# Fitting a minibinder to a Paenibacillus aldo/keto reductase

A tryptophan on a helix near the N-terminus marks this site on an aldo/keto reductase from Paenibacillus xerothermodurans. A 78-residue minibinder packs against it and pairs with two of the target's strands. All structures here are computed, and every effect on binding comes from a calculation, not an experiment.

Target: MWTGARRWKKRCVLVDDLIRQGKVRYIGCSNFPAWMLAKSLWVSDVKNLCSFISVQPKYNLISREAEKELQPLCVDQGVGMIIYSPVEGGILTGKYDCGIPAGSRVDESNPQLLDRAAKMRLHVQRLQQPLRVLREVADELGRTRSQVSLNWLINRPAVSSAIIGATRPEQIEENVGATGWTMPPELVKKLEDAFEL

Starting binder: SHHKWKQILYKDKNGKVRAKVGEPDQPLIIVIRKGVPEPQFVSLDRALEIIREVVDSGEKNVLIIIIDPDGNTEILEI

Modelled complex:
Amino acid sequence: MWTGARRWKKRCVLVDDLIRQGKVRYIGCSNFPAWMLAKSLWVSDVKNLCSFISVQPKYNLISREAEKELQPLCVDQGVGMIIYSPVEGGILTGKYDCGIPAGSRVDESNPQLLDRAAKMRLHVQRLQQPLRVLREVADELGRTRSQVSLNWLINRPAVSSAIIGATRPEQIEENVGATGWTMPPELVKKLEDAFEL
Amino acid sequence: SHHKWKQILYKDKNGKVRAKVGEPDQPLIIVIRKGVPEPQFVSLDRALEIIREVVDSGEKNVLIIIIDPDGNTEILEI
């Protein structure tokens, strides 16, 4: 039941008024490249403007692009990284280990999803060795692959938070188990080396 | 992508990683203030109150992050 959407839309008219008055600024940028962040910070500094910017990049063990320029810039400038897609659409959970589950968003038995399923299968196939290492690390720690992946992510430089979607309540509890422990540095390195990009 | 819940792992003021889950089928709303290390998680109604209070007081460098059940994210800066 999605009654929250109607209440939010009604309340958004109030926020829209504040934006039009210049009292609130809408800055939603989830895939802000580092050069644009640097330009934005530089423009604010040159114009003697005070601005706080948070970025919301895709970042996980598989998708490491943020490490190249964006993350160092965020560390340097004290900008928090609010991460989306922390388990790479489920690949990091082990959900595709035995093929694509029936009824999934990439279900091969659904003809309208065949192209998506083929792309997912190839993507998972190319990641066999790294995903095997992830399973090994998780088994050694007595944790799930989701917990290891999330624990690794939240402890990366400049990462302030990670946003996780859940469809079942047991996933919420499992994800809590990513907290409260420290991965041994040698296992962190093992994971990072296996997922080298 | 439709998710019944949005959950966030975050670092608190002491650097400890914590978890918070939003109400089912409701937006997850996060208030971040410059100089305040711990994010504040609020209801929609409370978020609107905070926005008004911050605007009226002249406080600056406040972020409001709104993550709706459909996965859309809006970021507001005051």
């Amino acid at each position: 039941m999605w009654t929250g959407a109607r209440r939010w839309k009604k309340r958004c008219v109030l926020v829209d008024d504040l934006i039009r008055q210049g009292k609130v600024r809408y800055i939603g940028c989830s895939n802000f490249p580092a050069w644009m962040l640097a330009k934005s910070l530089w423009v604010s500094d040159v114009k003697n403007l005070c601005s706080f910017i948070s970025v919301q990049p895709k970042y996980n063990l598989i998708s490491r692009e943020a490490e190249k320029e964006l993350q160092p810039l965020c560390v340097d400038q004290g900008v928090g990284m609010i991460i989306y897609s922390p388990v790479e659409g489920g690949i990091l959970t082990g959900k595709y280990d035995c093929g694509i589950p029936a009824g999934s968003r990439v279900d091969e038995s659904n003809p309208q999803l065949l192209d998506r399923a083929a792309k997912m299968r190839l993507h998972v196939q190319r990641l066999q060795q790294p995903l095997r290492v992830l399973r090994e690390v998780a088994d050694e720690l007595g944790r799930t692959r989701s917990q290891v992946s999330l624990n690794w992510l939240i402890n990366r430089p400049a990462v302030s938070s990670a946003i996780i979607g859940a469809t079942r309540p047991e996933q919420i509890e499992e994800n809590v188990g990513a907290t409260g422990w420290t991965m041994p540095p040698e296992l962190v390195k093992k994971l990072e080396d296996a997922f080298e990009l | 992508s439709h998710h019944k819940w949005k959950q966030i792992l975050y670092k608190d003021k002491n650097g400890k990683v914590r978890a918070k889950v939003g109400e089912p089928d409701q937006p997850l709303i996060i208030v971040i203030r410059k100089g305040v290390p711990e994010p504040q998680f609020v209801s929609l109604d409370r978020a609107l109150e905070i926005i008004r209070e911050v605007v009226d007081s002249g406080e600056k460098n406040v972020l409001i992050i709104i993550i709706d059940p459909d996965g859309n994210t809006e970021i507001l800066e005051i």

Each trial modifies the working design, the best binder so far. Substitutions always refer to the binder.

## Trial 1: I8E/D70I

Binder I8, in strand 1, packs against target S161 and I163, while loop residue D70 touches target W2. What happens when one gains a charge and the other loses one?

Result: The modelled interface deteriorates sharply. E8 keeps both neighbours and hydrogen-bonds to S161, while I70 has no steady partner. A carboxylate beside nonpolar I163 may be costly, but neither substitution is tested alone.

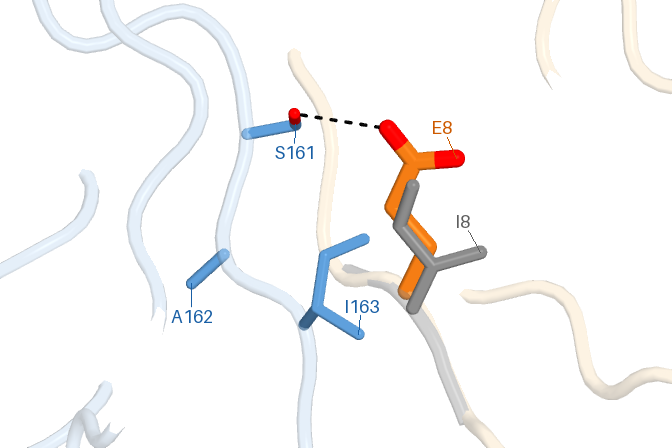
I8E beside target S161, A162 and I163, with the old side chain gray, the new one orange and target residues blue. Each close-up shows one of several predicted models, with close polar atoms joined by dashes; the text goes by what most predictions agree on, which may be fewer bonds.

## Trial 2: S1T/Q7P

Binder S1 hydrogen-bonds to target R105. Q7, in strand 1, pairs with the backbone of target I164 and hydrogen-bonds to I172 and N175. How do threonine and proline compare?

Result: The modelled interface deteriorates severely, leaving no reliable pose. Proline is the likelier cause, since it lacks both a backbone NH for strand pairing and glutamine's side-chain amide.

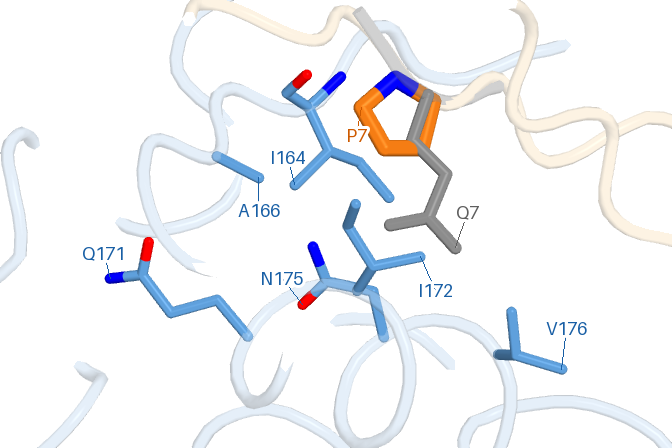
Q7P near target I164, I172 and N175.

## Trial 3: L44N/D70A

Binder L44, on the helix, rests against target W8, and D70 touches target W2. What do asparagine and alanine do here?

Result: The modelled interface is essentially unchanged. N44 still packs on W8 and adds a hydrogen bond. A70 loses W2, but binder P27 picks it up, which may compensate.

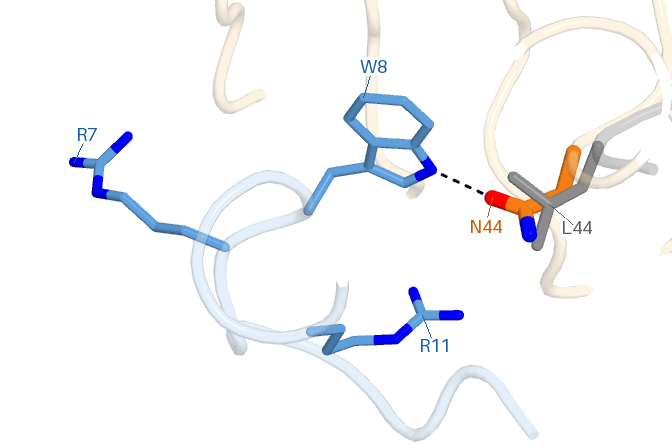
L44N beside target R7, W8 and R11.

## Trial 4: L76T/I78R

Binder L76, in strand 6, lies against target V15, V24 and Y26, and terminal I78 also touches V24. How does a more polar pair fare?

Result: No dependable pose emerges, and the modelled interface deteriorates greatly. A short polar side chain and a charged one probably cover this hydrophobic patch poorly, though their effects cannot be separated.

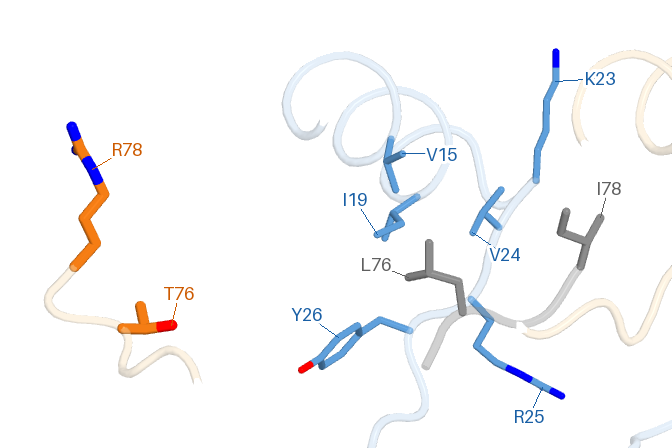
L76T/I78R overlaid on the working design's pose, near target V15, V24 and Y26.

## Trial 5: I32F

Binder I32, in strand 3, only grazes target F52 and I82. What does an aromatic ring change?

Result: The modelled interface holds steady. F32 packs against both residues, so there is room for a ring, but the added contact brings no clear predicted benefit.

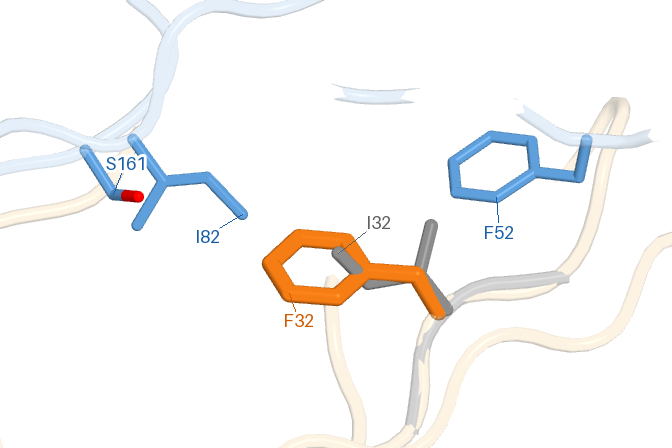
I32F with target F52, I82 and S161.

## Trial 6: I75H

Binder I75, in strand 6, packs against target I27 and G28 and pairs with their backbone. How does histidine compare?

Result: Little changes in the modelled interface. H75 keeps its hold on I27 and trades G28 for packing and a hydrogen bond with target Q56, apparently an even exchange.

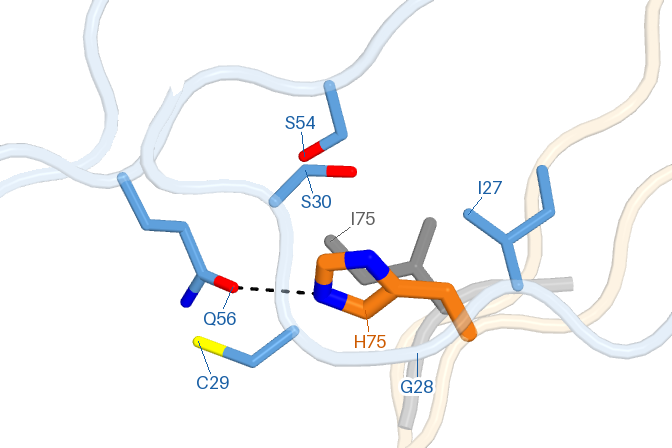
I75H near target I27, G28 and Q56.

## Trial 7: V17I

Binder V17, in strand 2, contacts target I154 and T179. Does an extra methyl group matter?

Result: The modelled interface stays level. I17 touches the same residues, suggesting that valine already supplies the useful packing.

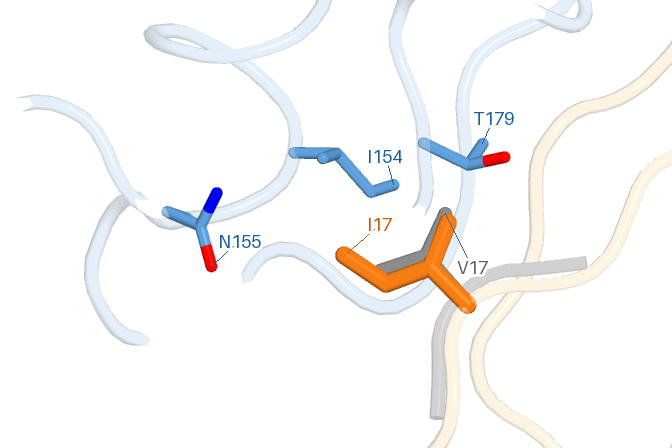
V17I beside target I154, N155 and T179.

## Trial 8: I32T/D70Y/E74L

Binder I32 brushes target F52 and I82, D70 touches target W2, and E74, in strand 6, lies on target Y26. What follows from replacing all three?

Result: The modelled interface deteriorates heavily, and the binder docks differently. L74 now meets target L150, I164, N175 and T179, Y70 meets G180, and T32 grazes I19. The new leucine may favor a competing hydrophobic patch, but no single cause is established.

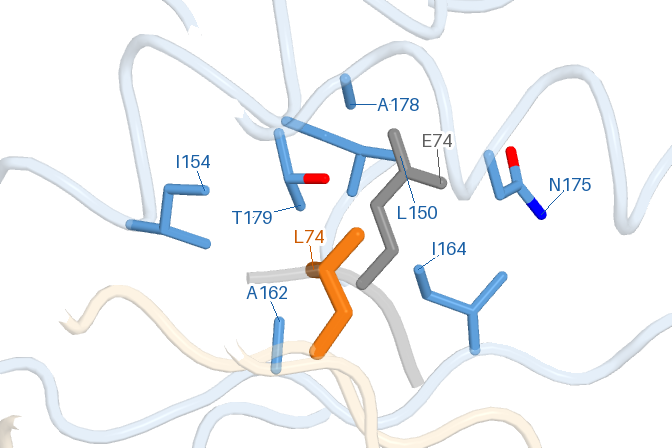
E74L with the earlier binder superimposed on the variant's pose, near target L150, I164, N175 and T179.

## Trial 9: I66R

Binder I66, in strand 5, packs against target W8. What does a long, positively charged side chain do here?

Result: The modelled interface improves, and I66R enters the working design. R66 packs against both R7 and W8 of the target, and binder I64 and L76 also reach W8. Arginine's long stem and flat guanidinium group suit an indole ring, which may explain the gain despite the nearby positive charge.

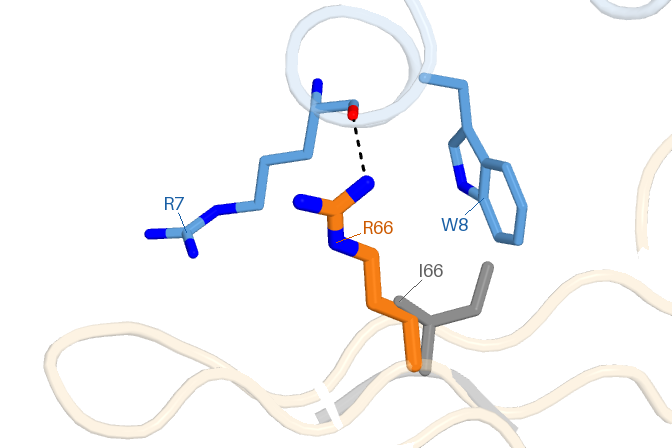
I66R beside target R7 and W8.

## Trial 10: L9I/I78W

Binder L9, in strand 1, packs against target L150 and I164 and pairs with the backbone of A162. I78 touches target V24. How do a different branch point and a larger ring fare?

Result: Together they improve the modelled interface, and both are kept. I9 retains A162 and I164 while exchanging L150 for target I154 and T179, and W78 packs on V24. Isoleucine's preference for strands and tryptophan's broad surface could each contribute.

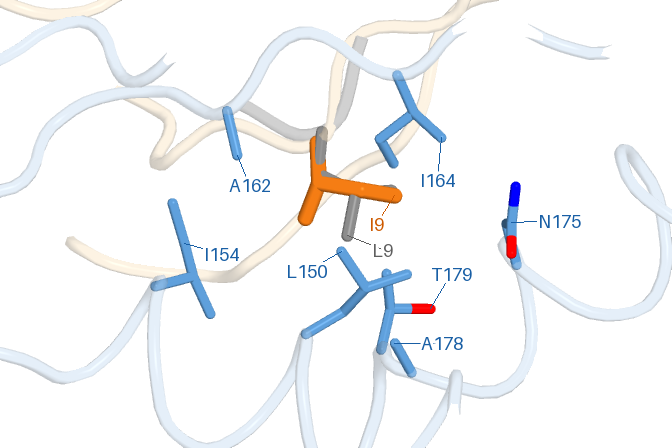
L9I among target L150, I154, I164 and T179.

## Trial 11: K4V/L63W/R66L

Binder K4 pairs with the backbone of target A166. In strand 5, L63 skims target I53, S54 and Q56, and R66 lies on target R7 and W8. What do these hydrophobic replacements do?

Result: The modelled interface deteriorates markedly. W63 packs against target S51 and I53, but V4 loses its backbone bond, L66 loses R7, and binder H3 leaves target G165 and A166. Fraying of strand 1 and removal of the arginine are both plausible causes.

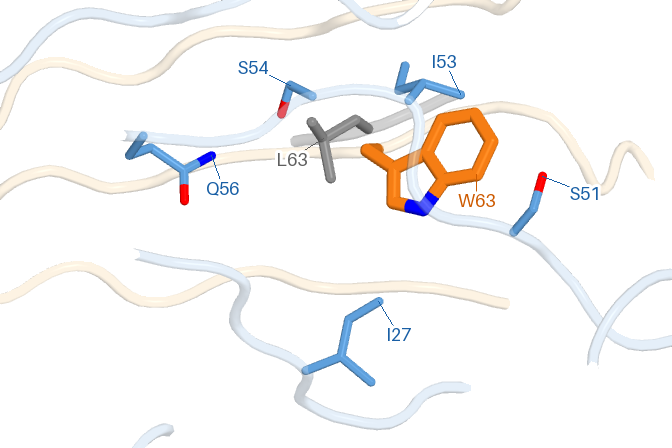
L63W near target S51, I53, S54 and Q56.

## Trial 12: L76M

Binder L76 now packs against target W8 and V24. Can methionine take its place?

Result: The modelled interface deteriorates. M76 finds no steady partner, the pose shifts, and binder L44 and R66 lose target W8 and R7, respectively. Hydrophobicity alone seems insufficient here: leucine's branched shape probably helps seat the binder.

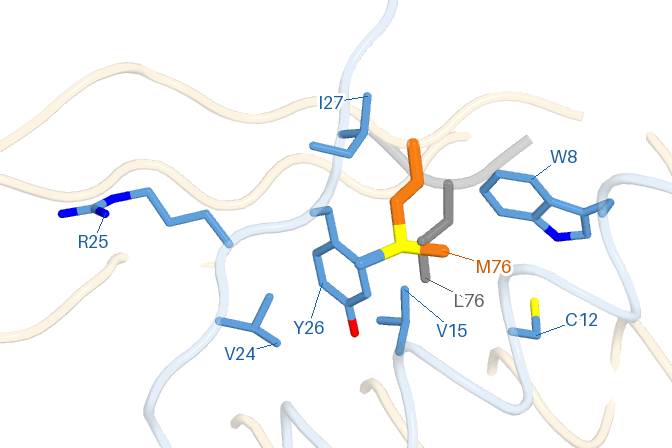
L76M among target W8, V15, V24 and Y26.

## Trial 13: N61D/I65M/E77Q

Binder N61, in a loop, lightly touches target C50 and I53, and I65, in strand 5, grazes target I82. E77, in strand 6, forms a backbone bond and a salt bridge with target R25. What is the combined effect?

Result: The modelled interface improves, and all three substitutions carry forward. M65 packs against target Q56 and I82. Q77 gives up the salt bridge, keeps the backbone bond and reaches target F52, while D61 remains marginal. Fuller packing may be responsible, though no substitution is isolated.

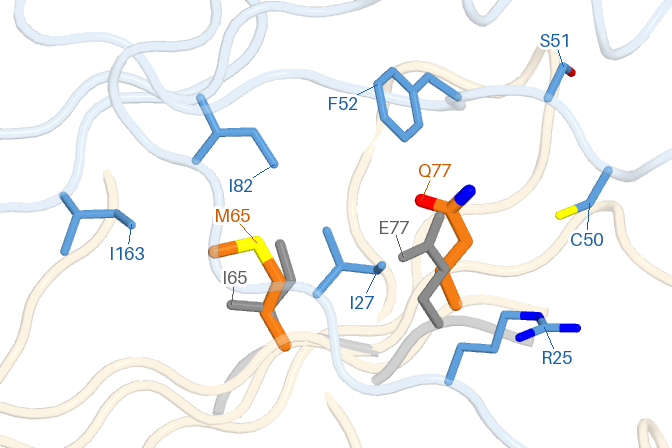
E77Q and I65M near target R25, F52 and I82.

## Trial 14: Q77N

Binder Q77 pairs with target R25 and packs on F52. Does a shorter amide make a difference?

Result: The modelled interface is about the same, so Q77 stays. N77 preserves the backbone bond and touches target I27 instead of F52, suggesting that the choice of packing partner is flexible.

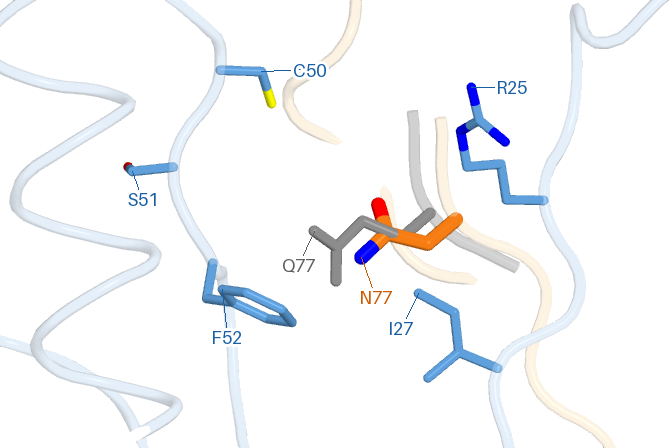
Q77N near target R25, I27 and F52.

## Trial 15: K11Q/R18Y/I67M

Binder K11, in strand 1, pairs with target S160, packs on I154 and hydrogen-bonds to the I154 backbone. R18, in strand 2, brushes target T179, and I67, in strand 5, contacts target I163. How does the trio fare?

Result: A large deterioration of the modelled interface follows. Q11 keeps only S160, Y18 has no steady contact, and M67 still meets I163. Binder H3 and K4 also release target A166. Looser anchoring at both ends of strand 1 is a possible explanation.

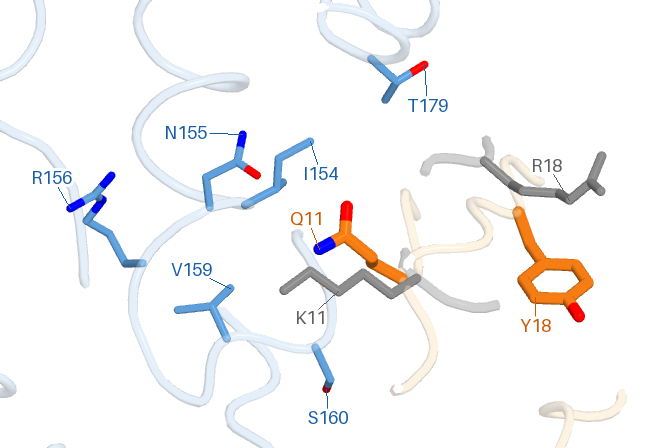
K11Q and R18Y near target I154, S160 and T179.

## Trial 16: R18A

Binder R18 makes only glancing contact with target T179. What happens when it is trimmed to alanine?

Result: The modelled interface is essentially unaffected, and A18 still skims T179. Losing this arginine is therefore unlikely to explain trial 15, although introducing tyrosine could have mattered.

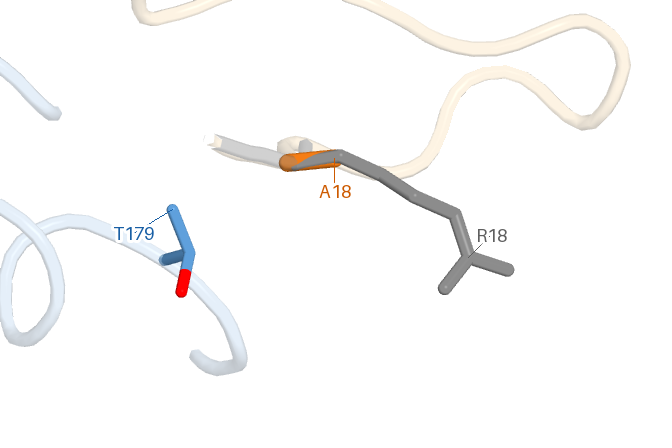
R18A beside target T179.

## Trial 17: I9R/K60R

Binder I9 packs against target I154, I164 and T179 and pairs with A162, while loop residue K60 touches target C50. How does arginine do at both positions?

Result: The modelled interface deteriorates steeply, with no trustworthy pose. K60R is conservative, so suspicion falls on I9R, which would put a long, charged side chain into a largely hydrophobic pocket.

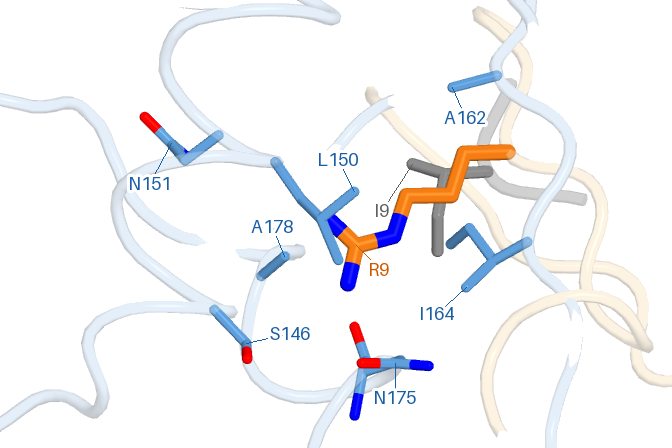
I9R overlaid on the working design's pose, near target L150, A162 and I164.

## What this target wants

The best design comes from trial 13 and carries L9I/N61D/I65M/R66's substitution I66R, together with E77Q/I78W. Its interface is confidently predicted and far better in the model than the starting one.

Final binder: SHHKWKQIIYKDKNGKVRAKVGEPDQPLIIVIRKGVPEPQFVSLDRALEIIREVVDSGEKDVLIMRIDPDGNTEILQW

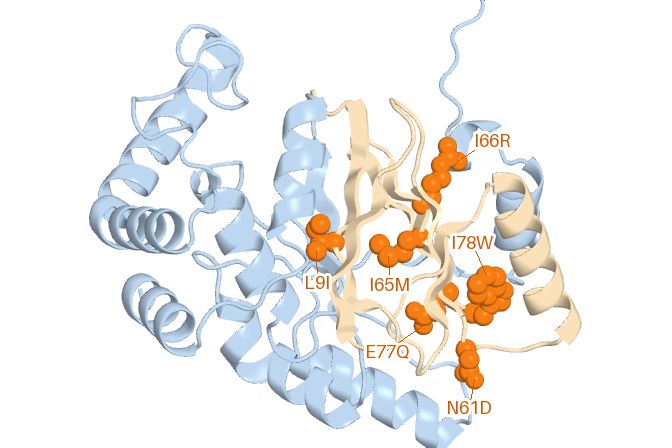
The final complex, with the target pale blue, the binder pale orange and side chains that differ from the start as orange spheres.

The predictions favor two intact strand pairings: binder K4, W5, Q7, I9 and K11 along target S160 to A166, and binder I75 and Q77 along target R25 to I27. On the first strand, they favor a branched hydrophobe at position 9, with Q7 and K11 retained for their hydrogen bonds. Around target W8 and V24, they favor arginine at binder position 66 and leucine at 76. Binder M65 against target I82 and W78 against V24 also belong to improved designs, though neither is tested alone.

Binder positions 17, 18, 32, 75 and 77 tolerate some variation, and the salt bridge to target R25 appears dispensable. The predictions argue against methionine at 76 and, less certainly because other substitutions accompany them, against proline at 7, charge at 8 or 9, and a polar pair at 76 and 78.